Side-chain replacements in a minibinder against Paracoccus acyl-CoA thioesterase

The target is an acyl-CoA thioesterase from Paracoccus, a type of enzyme that hydrolyses acyl-CoA thioesters. The sequence used may represent one domain of it.

Target sequence: MPDRSAYPVFQTIPTRWRDNDQYGHIYNATYLELFDEAMTLTLSGQGFLAPDAPLLVVVENGCRYLVELSWPATLRIGVAVTHLGRSSARFDMAMFDGSAPSPAALAHFVTVTLDRDTRRPVPIPDGQRAFLETLR

Starting minibinder, 91 residues: SSGLSSEELEKIRDEIFDAMVDIMFMSKSNEEFLEKIKKAFEKAKEKYKGKGLNFEVEVSDDGKPILKSDDGLEFEAYVDEDGKLHVSISN

Structure prediction before any mutation:
């Protein structure tokens, strides 16, 4: 199990009452949404979301559920880059319930940088690459 | 295990995965995708033969091409039930 020190960056995401399903626990599809939020927050302000930036497309993801979570909770989601290719990147993330020492869930997202017009893979822009290197 | 540094292994892994991504986005059919992936895996196996990194090329029971290294890397590709193309790497 990776501990918190494996992750260069953390995002803090409070859960909402609506994140619970009818059984009183956060539904597993909601975990992926929360991980996606954490990844998006990490990339925001770094040029990835600019209207003229190449597209960033998730081509693969997965989640491993370890501990059931419920609202209310304040999540700490660690974000790391574990692969960085010419046009692709792999993000590994871990979701912690507050200050808990062990993760409640693990996820990975593989992204590809695409040209907006051709939809073909293109190199990750230099500024974006430099930022992603800080997450290794 | 290979005699390659961790930096060299990382570069090789990234190059193979980049090739798989290119094939996924350039392929015009499911057959072309799977055929090109199998060829790329055989090419990678031959390229690194005798260079301290041994690859095996397999096809799973359900037809997925798989490339495995002696250092524990696994690359795989498949077409899902909806016809969507997938590529992955695991440790």
């Amino acid at each position: 199990m990776p501990d918190r020190s494996a992750y260069p960056v953390f995002q803090t995401i409070p859960t909402r009452w609506r994140d619970n399903d009818q059984y009183g626990h956060i539904y597993n599809a909601t975990y992926l949404e929360l991980f996606d939020e954490a990844m998006t927050l990490t990339l925001s302000g770094q040029g990835f979301l600019a209207p003229d930036a190449p597209l960033l497309v998730v081509v693969e993801n997965g989640c491993r559920y370890l501990v059931e979570l419920s609202w209310p909770a304040t999540l700490r989601i660690g974000v790391a880059v574990t692969h960085l290719g010419r046009s692709s990147a792999r993000f590994d993330m871990a979701m912690f319930d507050g200050s808990a020492p062990s993760p409640a869930a693990l996820a990975h997202f593989v992204t590809v940088t695409l040209d907006r017009d051709t939809r073909r893979p293109v190199p990750i822009p230099d500024g974006q690459r430099a930022f992603l290197e800080t997450l290794r | 295990s290979s005699g390659l540094s961790s930096e060299e292994l990382e570069k090789i892994r990234d190059e193979i995965f980049d090739a798989m991504v290119d094939i996924m986005f350039m392929s015009k059919s499911n057959e072309e995708f799977l055929e090109k992936i199998k060829k790329a895996f055989e090419k990678a196996k031959e390229k690194y033969k005798g260079k301290g990194l041994n690859f095996e090329v397999e096809v799973s029971d359900d037809g997925k091409p798989i490339l495995k290294s002696d250092d524990g890397l696994e690359f795989e590709a498949y077409v899902d039930e909806d016809g969507k193309l997938h590529v992955s790497i695991s440790n």

The site combines target strand residues, including Val59, Glu60, His83, Ser88, Val110, Val112 and Leu114, with target loop residues Gly85 to Ser87, Arg119 to Pro121, and Arg136. The binder meets it with helix 1 (positions 10 to 26 below) and strand 4 (positions 84 to 89). All structures and outcomes come from computation, and none from experiment. Each step makes replacements in the working design, the best binder so far, and is compared with it.

1. The replacement p.Ile89Ala shortens a strand residue that rests against target His83 and makes a backbone hydrogen bond to target Arg90. Predicted binding strength seems lower than for the working design, which is retained. The variant cannot be placed reliably, so lost packing in this background is only a possible cause.

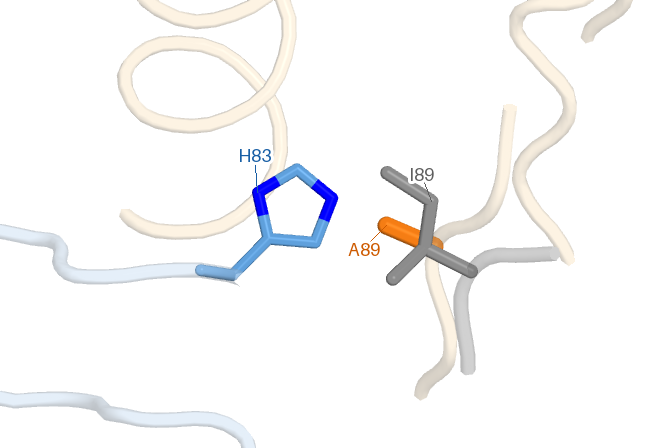
The p.Ile89Ala variant is laid onto the earlier pose beside target His83, with the old side chain gray, the new one orange and the target residue blue. These views use one predicted model apiece and draw its polar contacts as dashes; the text goes by what most predictions agree on, which may be fewer bonds.

2. In p.Asp18Ala + p.Val21Leu, both changes fall in the helix. Binder Asp18 lies against target Gly85 and Arg86, hydrogen bonding to the target's Arg86 backbone and Ser88, while binder Val21 touches target Val112. The likely effect is that modelled binding gets weaker, and the pair is dropped. No dependable pose emerges. Alanine's inability to form side-chain hydrogen bonds may matter, as may leucine's bulk.

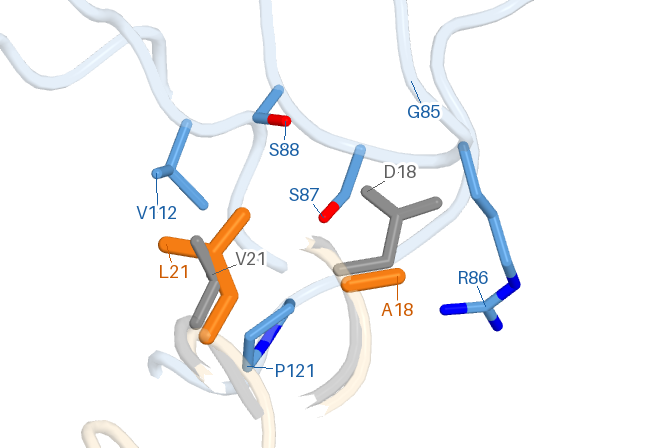
The p.Asp18Ala + p.Val21Leu variant is overlaid on the earlier pose near target Gly85 to Ser88 and Val112.

3. Next, p.Phe17Lys + p.Val21Leu replaces a helix ring lying on target Ser88 and Val110, along with the valine beside target Val112. The pair is likely a setback and is not kept. Its placement is uncertain, but a charge on a largely nonpolar patch could be costly. Leucine's share is unknown.

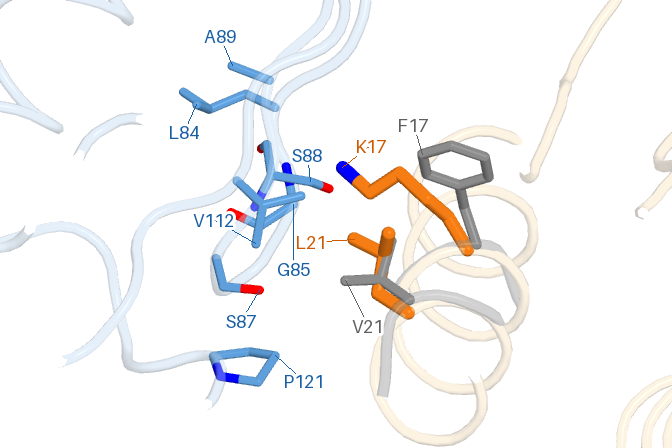
The p.Phe17Lys + p.Val21Leu variant is overlaid on the earlier pose near target Ser88 and Val112.

4. With p.Asp18Trp + p.Met26Asp, the helix exchanges its loop-binding aspartate and a methionine that leans on target Arg120. This makes predicted binding weaker, so the working design stands. No reliable contacts are available. Tryptophan may fit the loop poorly, though lost methionine packing could also contribute.

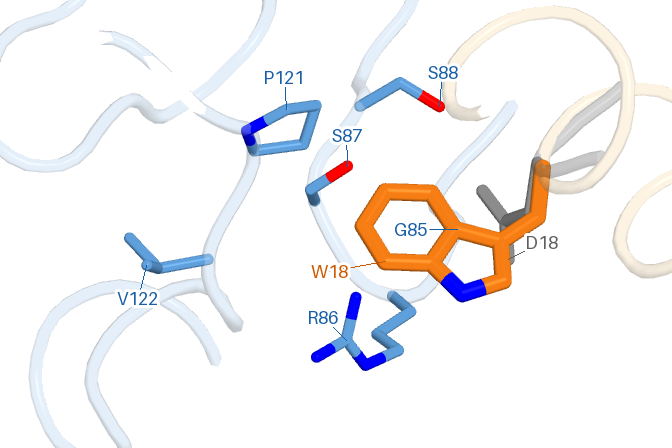
The p.Asp18Trp replacement is overlaid on the earlier pose near target Gly85 to Ser88.

5. The pair p.Asp14Leu + p.Ile89Val alters neighbours of target His83. Binder Asp14 hydrogen bonds to it and touches target Gly85, while binder Ile89 packs against the histidine. Computed binding strength seems lower than for the working design, and neither replacement stays. Without a trustworthy pose, the cause remains open.

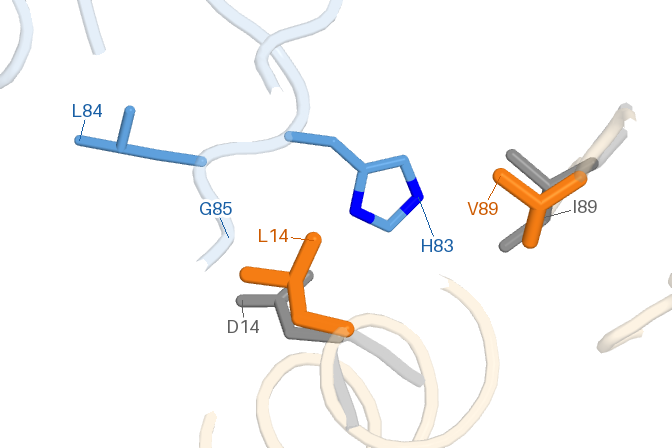
The p.Asp14Leu + p.Ile89Val variant is overlaid on the earlier pose near target His83 to Gly85.

6. In p.Asp18Gln + p.Ile89His, the aspartate at the target's Arg86 loop changes together with the isoleucine on target His83. The expected effect is that binding gets neither stronger nor weaker, and the working design is unchanged. Binder Gln18 hydrogen bonds to target Ser87 and the backbone of target Arg86 and Ser87. Binder His89 packs against target His83 and Arg90, keeping the backbone bond, and binder Asn91 gains a hydrogen bond to target Asp92. The new contacts plausibly offset those lost.

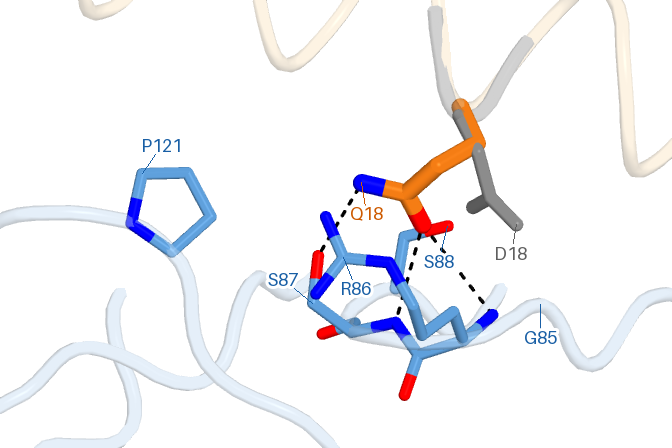
The p.Asp18Gln replacement appears with target Gly85 to Ser88.

7. The pair p.Asp18Val + p.Phe25Arg changes the same aspartate and a helix ring nestled among target Val59, Val112, Leu114 and Pro121. It is likely a setback and is set aside. The model finds no convincing placement. Both changes look mismatched: valine offers the polar loop no side-chain hydrogen bonds, and arginine brings charge to a hydrophobic patch.

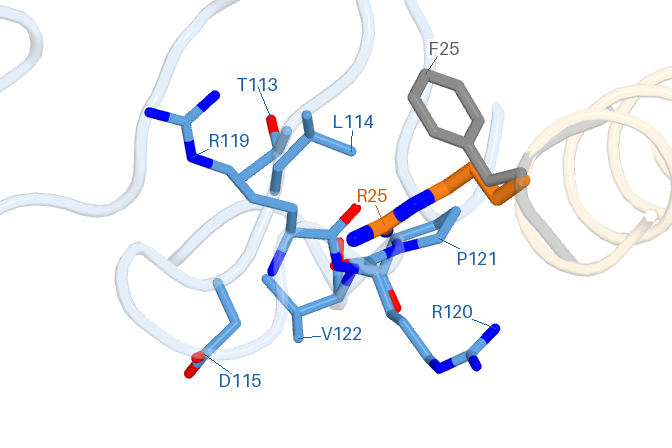
The p.Phe25Arg replacement is overlaid on the earlier pose near target Leu114 and Arg119 to Pro121.

8. With p.Phe17Tyr + p.Val87Asn, the ring on target Ser88 and Val110 gains a hydroxyl, and a strand valine grazing target Glu60 turns polar. This makes modelled binding weaker, and the pair is discarded. The pose is unreliable. Burying the hydroxyl could be unfavorable, or asparagine could support the strand less well.

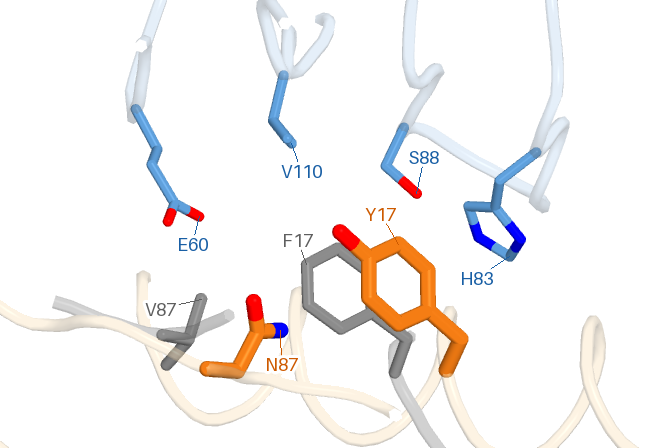
The p.Phe17Tyr + p.Val87Asn pair appears with target Glu60, His83, Ser88 and Val110.

9. Next, p.Phe25Tyr + p.Leu85Met alters the ring on the hydrophobic patch around target Leu114 and a strand leucine with no consistent target contact. Predicted binding strength seems higher than for the working design, and both are carried forward. Binder Tyr25 keeps the ring's packing and hydrogen bonds to the target Arg119 backbone, while binder Met85 just brushes target Glu60. Binder Asp14 gains a salt bridge to target Arg136, and binder Asp18 adds bonds to the backbone of target Ser87 and Ser88. Binder Asp14 and Val21 lose their packing on target Gly85 and Val112, respectively. The tyrosine bond is a plausible contributor, but neither replacement is tested alone.

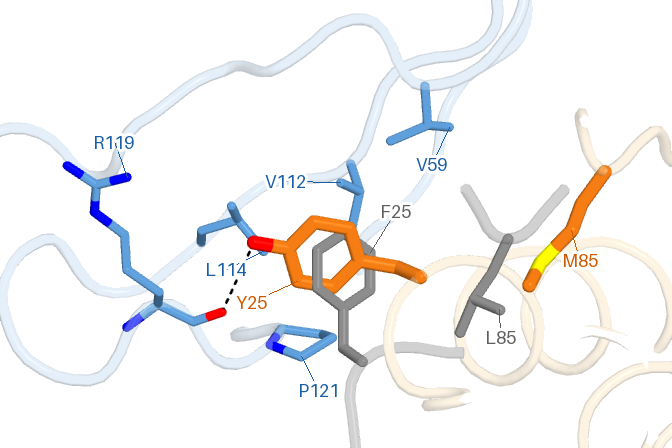
The p.Phe25Tyr + p.Leu85Met pair appears with target Val59, Val112, Leu114, Arg119 and Pro121.

10. In p.Met85Arg + p.Ile89Ala, the strand exchanges the methionine brushing target Glu60 and the isoleucine on target His83. The likely effect is that computed binding gets much stronger, and this becomes the working design. Binder Arg85 hardly reaches target Glu60, but binder Ala89 makes a backbone hydrogen bond to target His83, and binder Arg13 gains a bond to the target Thr82 backbone. A smaller side chain may let the strand settle closer. Alanine alone loses ground in step 1, so any such benefit appears to depend on the surrounding sequence.

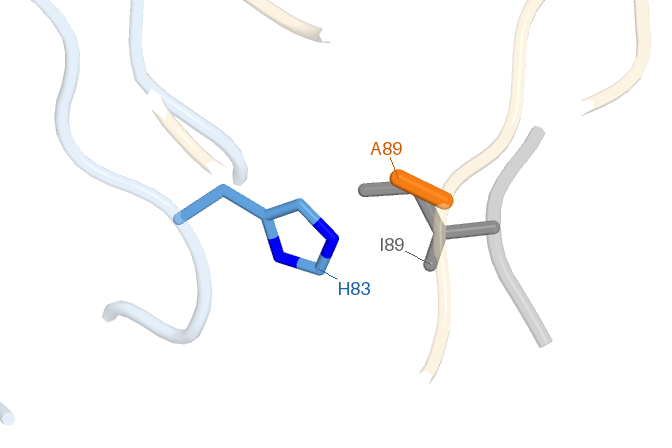
The p.Ile89Ala replacement appears with target His83.

11. The pair p.Glu10Leu + p.Lys84Gly replaces a helix glutamate salt-bridged to target Arg136 and a strand lysine skimming target Asn61. It is likely a wash and is not adopted. Neither new residue holds a steady target contact. The bridge may be dispensable because binder Asp14 also pairs with that arginine.

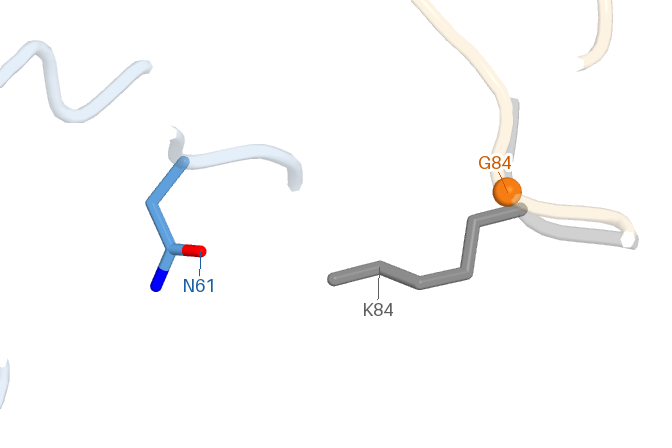
The p.Lys84Gly replacement appears with target Asn61.

12. The replacement p.His86Asn changes a strand histidine that both packs against and hydrogen bonds to target Glu60. It makes predicted binding much weaker, so histidine stays. No secure pose is found. Asparagine can donate hydrogen bonds, but may lack the ring's reach and packing surface.

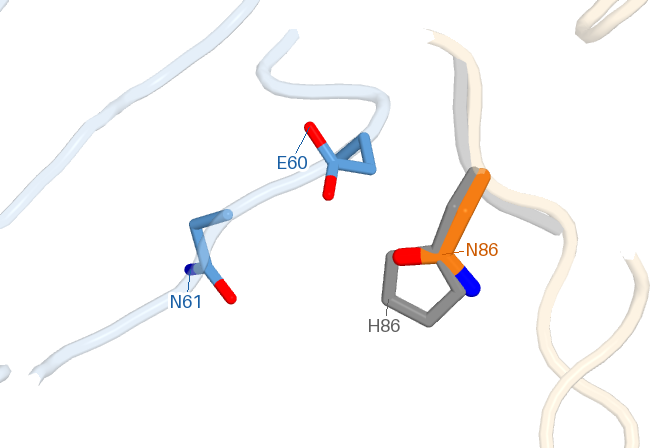
The p.His86Asn variant is overlaid on the earlier pose near target Glu60 and Asn61.

13. With p.Met26Trp, an aromatic side chain replaces the helix methionine lying on target Arg120 and Pro121. Modelled binding strength seems far lower than for the working design, which keeps methionine. The new contacts cannot be assigned with confidence. A flexible chain may follow this loop better than a broad, rigid ring.

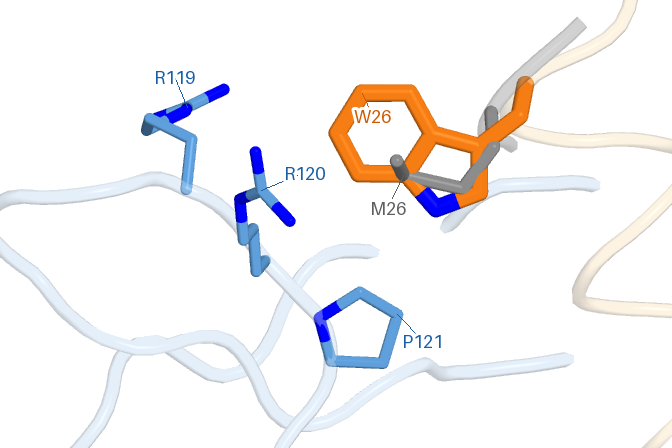
The p.Met26Trp replacement appears with target Arg119 to Pro121.

14. Next, p.Asp22Ile changes a helix aspartate that rests on target Pro121. The expected effect is that binding gets stronger, and the replacement joins the working design. Binder Ile22 touches the same proline. A hydrocarbon side chain probably suits that nonpolar ring better than a carboxylate, which is costly to strip of water.

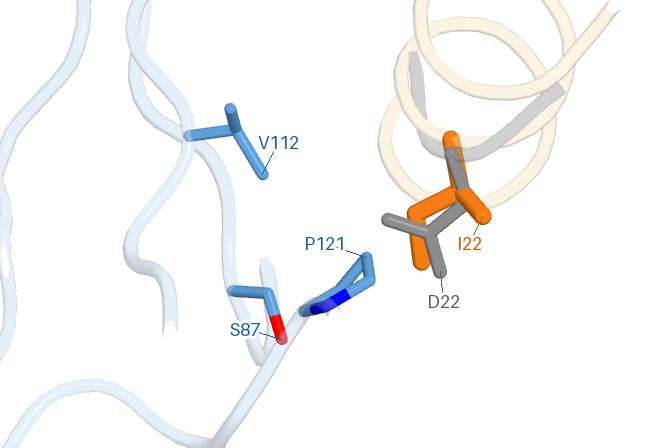
The p.Asp22Ile replacement appears with target Ser87, Val112 and Pro121.

15. The replacement p.Asp18Asn puts an amide in place of the carboxylate that now hydrogen bonds to target Ser88 and the backbone of target Arg86 to Ser88. It is likely a large setback and is rejected. There is no reliable pose, but the loop may favor aspartate's charged oxygens as acceptors at this length. The longer glutamine of step 6 finds different bonds, in another background and with a partner replacement.

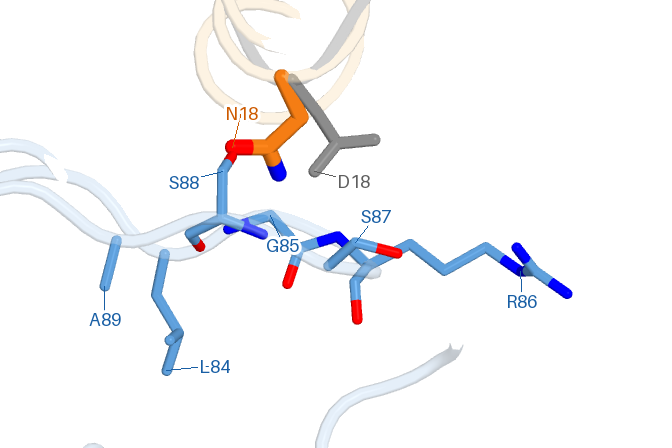
The p.Asp18Asn variant is overlaid on the earlier pose near target Gly85 to Ser88.

16. In p.Asp18Tyr, the same aspartate, tucked against target Gly85 and Arg86, gives way to a ring. This makes computed binding much weaker, and aspartate remains. Placement is again uncertain. Tyrosine probably cannot reproduce the compact hydrogen-bond network.

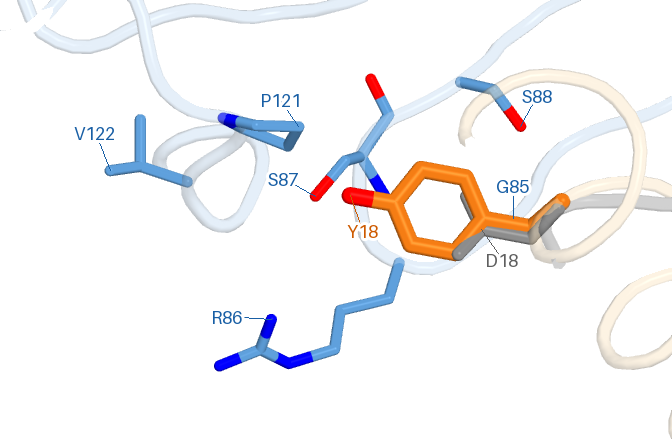
The p.Asp18Tyr variant is overlaid on the earlier pose near target Gly85 to Ser88 and Pro121.

17. The pair p.Asp14Pro + p.Met24His lies in the helix. Binder Asp14 touches target His83 and Leu84, bonds to the latter's backbone and pairs with target Arg136, while binder Met24 covers target Val59 and Glu60. Predicted binding strength seems far lower than for the working design, and both are dropped. Binder His24 keeps the packing and hydrogen bonds to the target's Glu60 and Val59 backbone, and binder Val87 adds a backbone bond to target Glu60. However, binder Pro14 only grazes target Leu84 and Gly85, and binder Glu10 loses its salt bridge. Binder Arg13 loses its bond to target Thr82, though it also escapes the like charge of target Arg136. Proline may distort the helix, with losses that outweigh the gains.

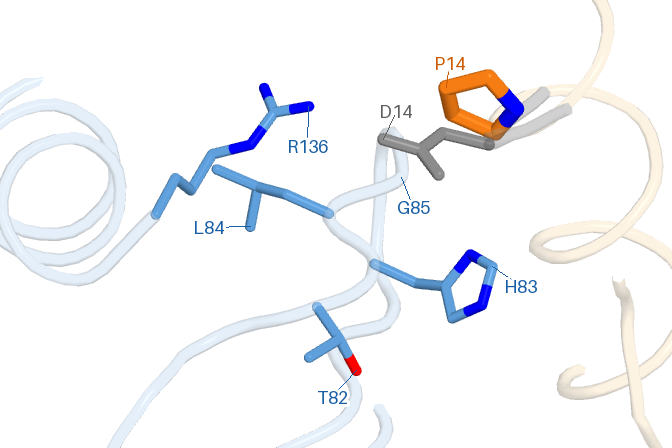
The p.Asp14Pro replacement appears with target Thr82 to Gly85 and Arg136.

18. With p.Arg85Ala, the strand arginine that scarcely meets target Glu60 is shortened. The likely effect is that modelled binding gets neither stronger nor weaker, so arginine stays. Alanine makes similarly faint contact. This suggests that the gain in step 10 owes more to binder Ala89, or to removing methionine, than to arginine itself.

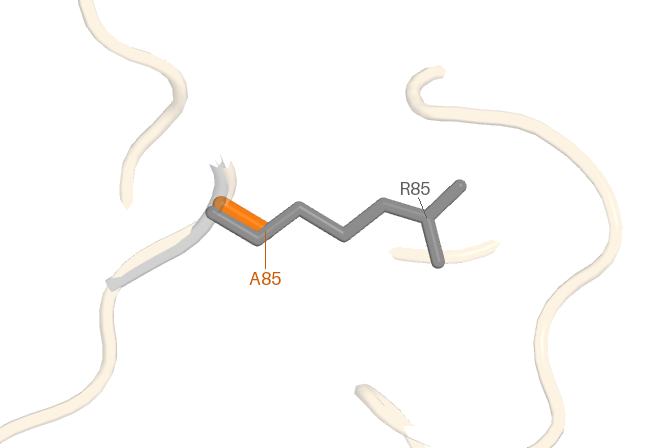
The p.Arg85Ala replacement appears with no target residue near enough to draw.

19. In p.Asp18Pro + p.Val21Asn, the helix exchanges its loop-binding aspartate and a valine now resting on target Ser88 and Val110. The pair is likely a large setback and is not kept. No credible pose results. Lost hydrogen bonds, a disturbed helix and poorer nonpolar packing could each contribute.

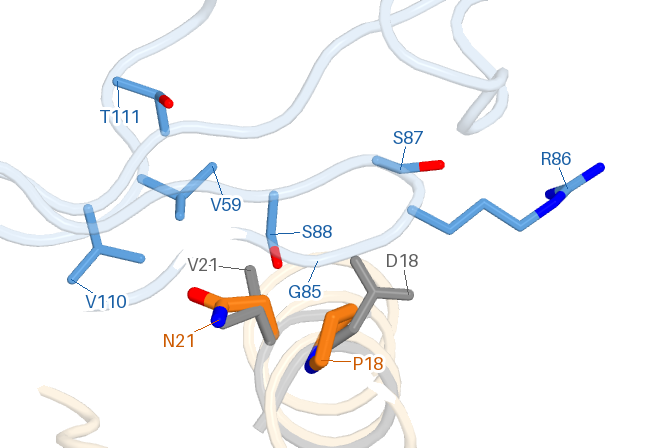
The p.Asp18Pro + p.Val21Asn variant is overlaid on the earlier pose near target Gly85 to Ser88 and Val110.

The best design overall comes from step 14 and differs from the start by p.Asp22Ile + p.Phe25Tyr + p.Leu85Arg + p.Ile89Ala. Its interface is modelled with confidence, and its predicted binding is far better than the starting design's.

Final sequence: SSGLSSEELEKIRDEIFDAMVIIMYMSKSNEEFLEKIKKAFEKAKEKYKGKGLNFEVEVSDDGKPILKSDDGLEFEAYVDEDGKRHVSASN

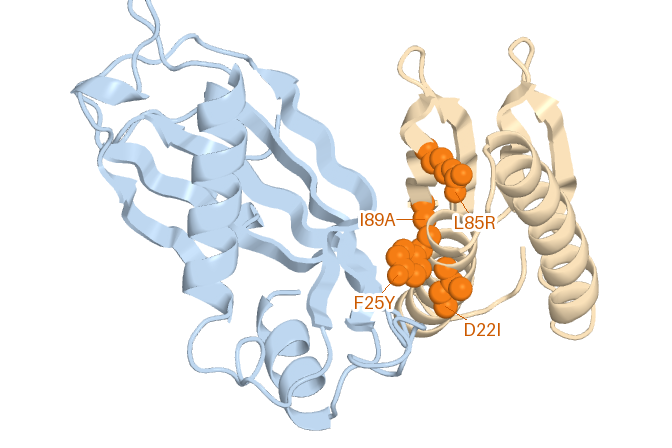
The final complex shows the target in pale blue and the binder in pale orange, with side chains that differ from the start as orange spheres.

The predictions favor a binder helix that matches both the polar and nonpolar parts of this site. Binder Asp18 supplies a compact carboxylate for target Arg86 to Ser88, and binder Asp14 pairs with target Arg136, while the bridge from binder Glu10 seems optional. For packing, the favored binder residues are Phe17 and Val21 on target Val110, Met24 on target Val59, and nonpolar Ile22 and flexible Met26 on target Pro121. Binder Tyr25 offers a ring to the hydrophobic patch and a hydrogen bond to the target Arg119 backbone.

On the binder strand, the predictions favor His86 against target Glu60 and, in the final background, a small Ala89 beside target His83, while position 85 accepts arginine or alanine. They argue against asparagine or tyrosine at binder position 18, tryptophan at 26 and asparagine at 86. Less directly, since these occur only in paired replacements, they also disfavor prolines in the helix and positive charges in place of its aromatic rings.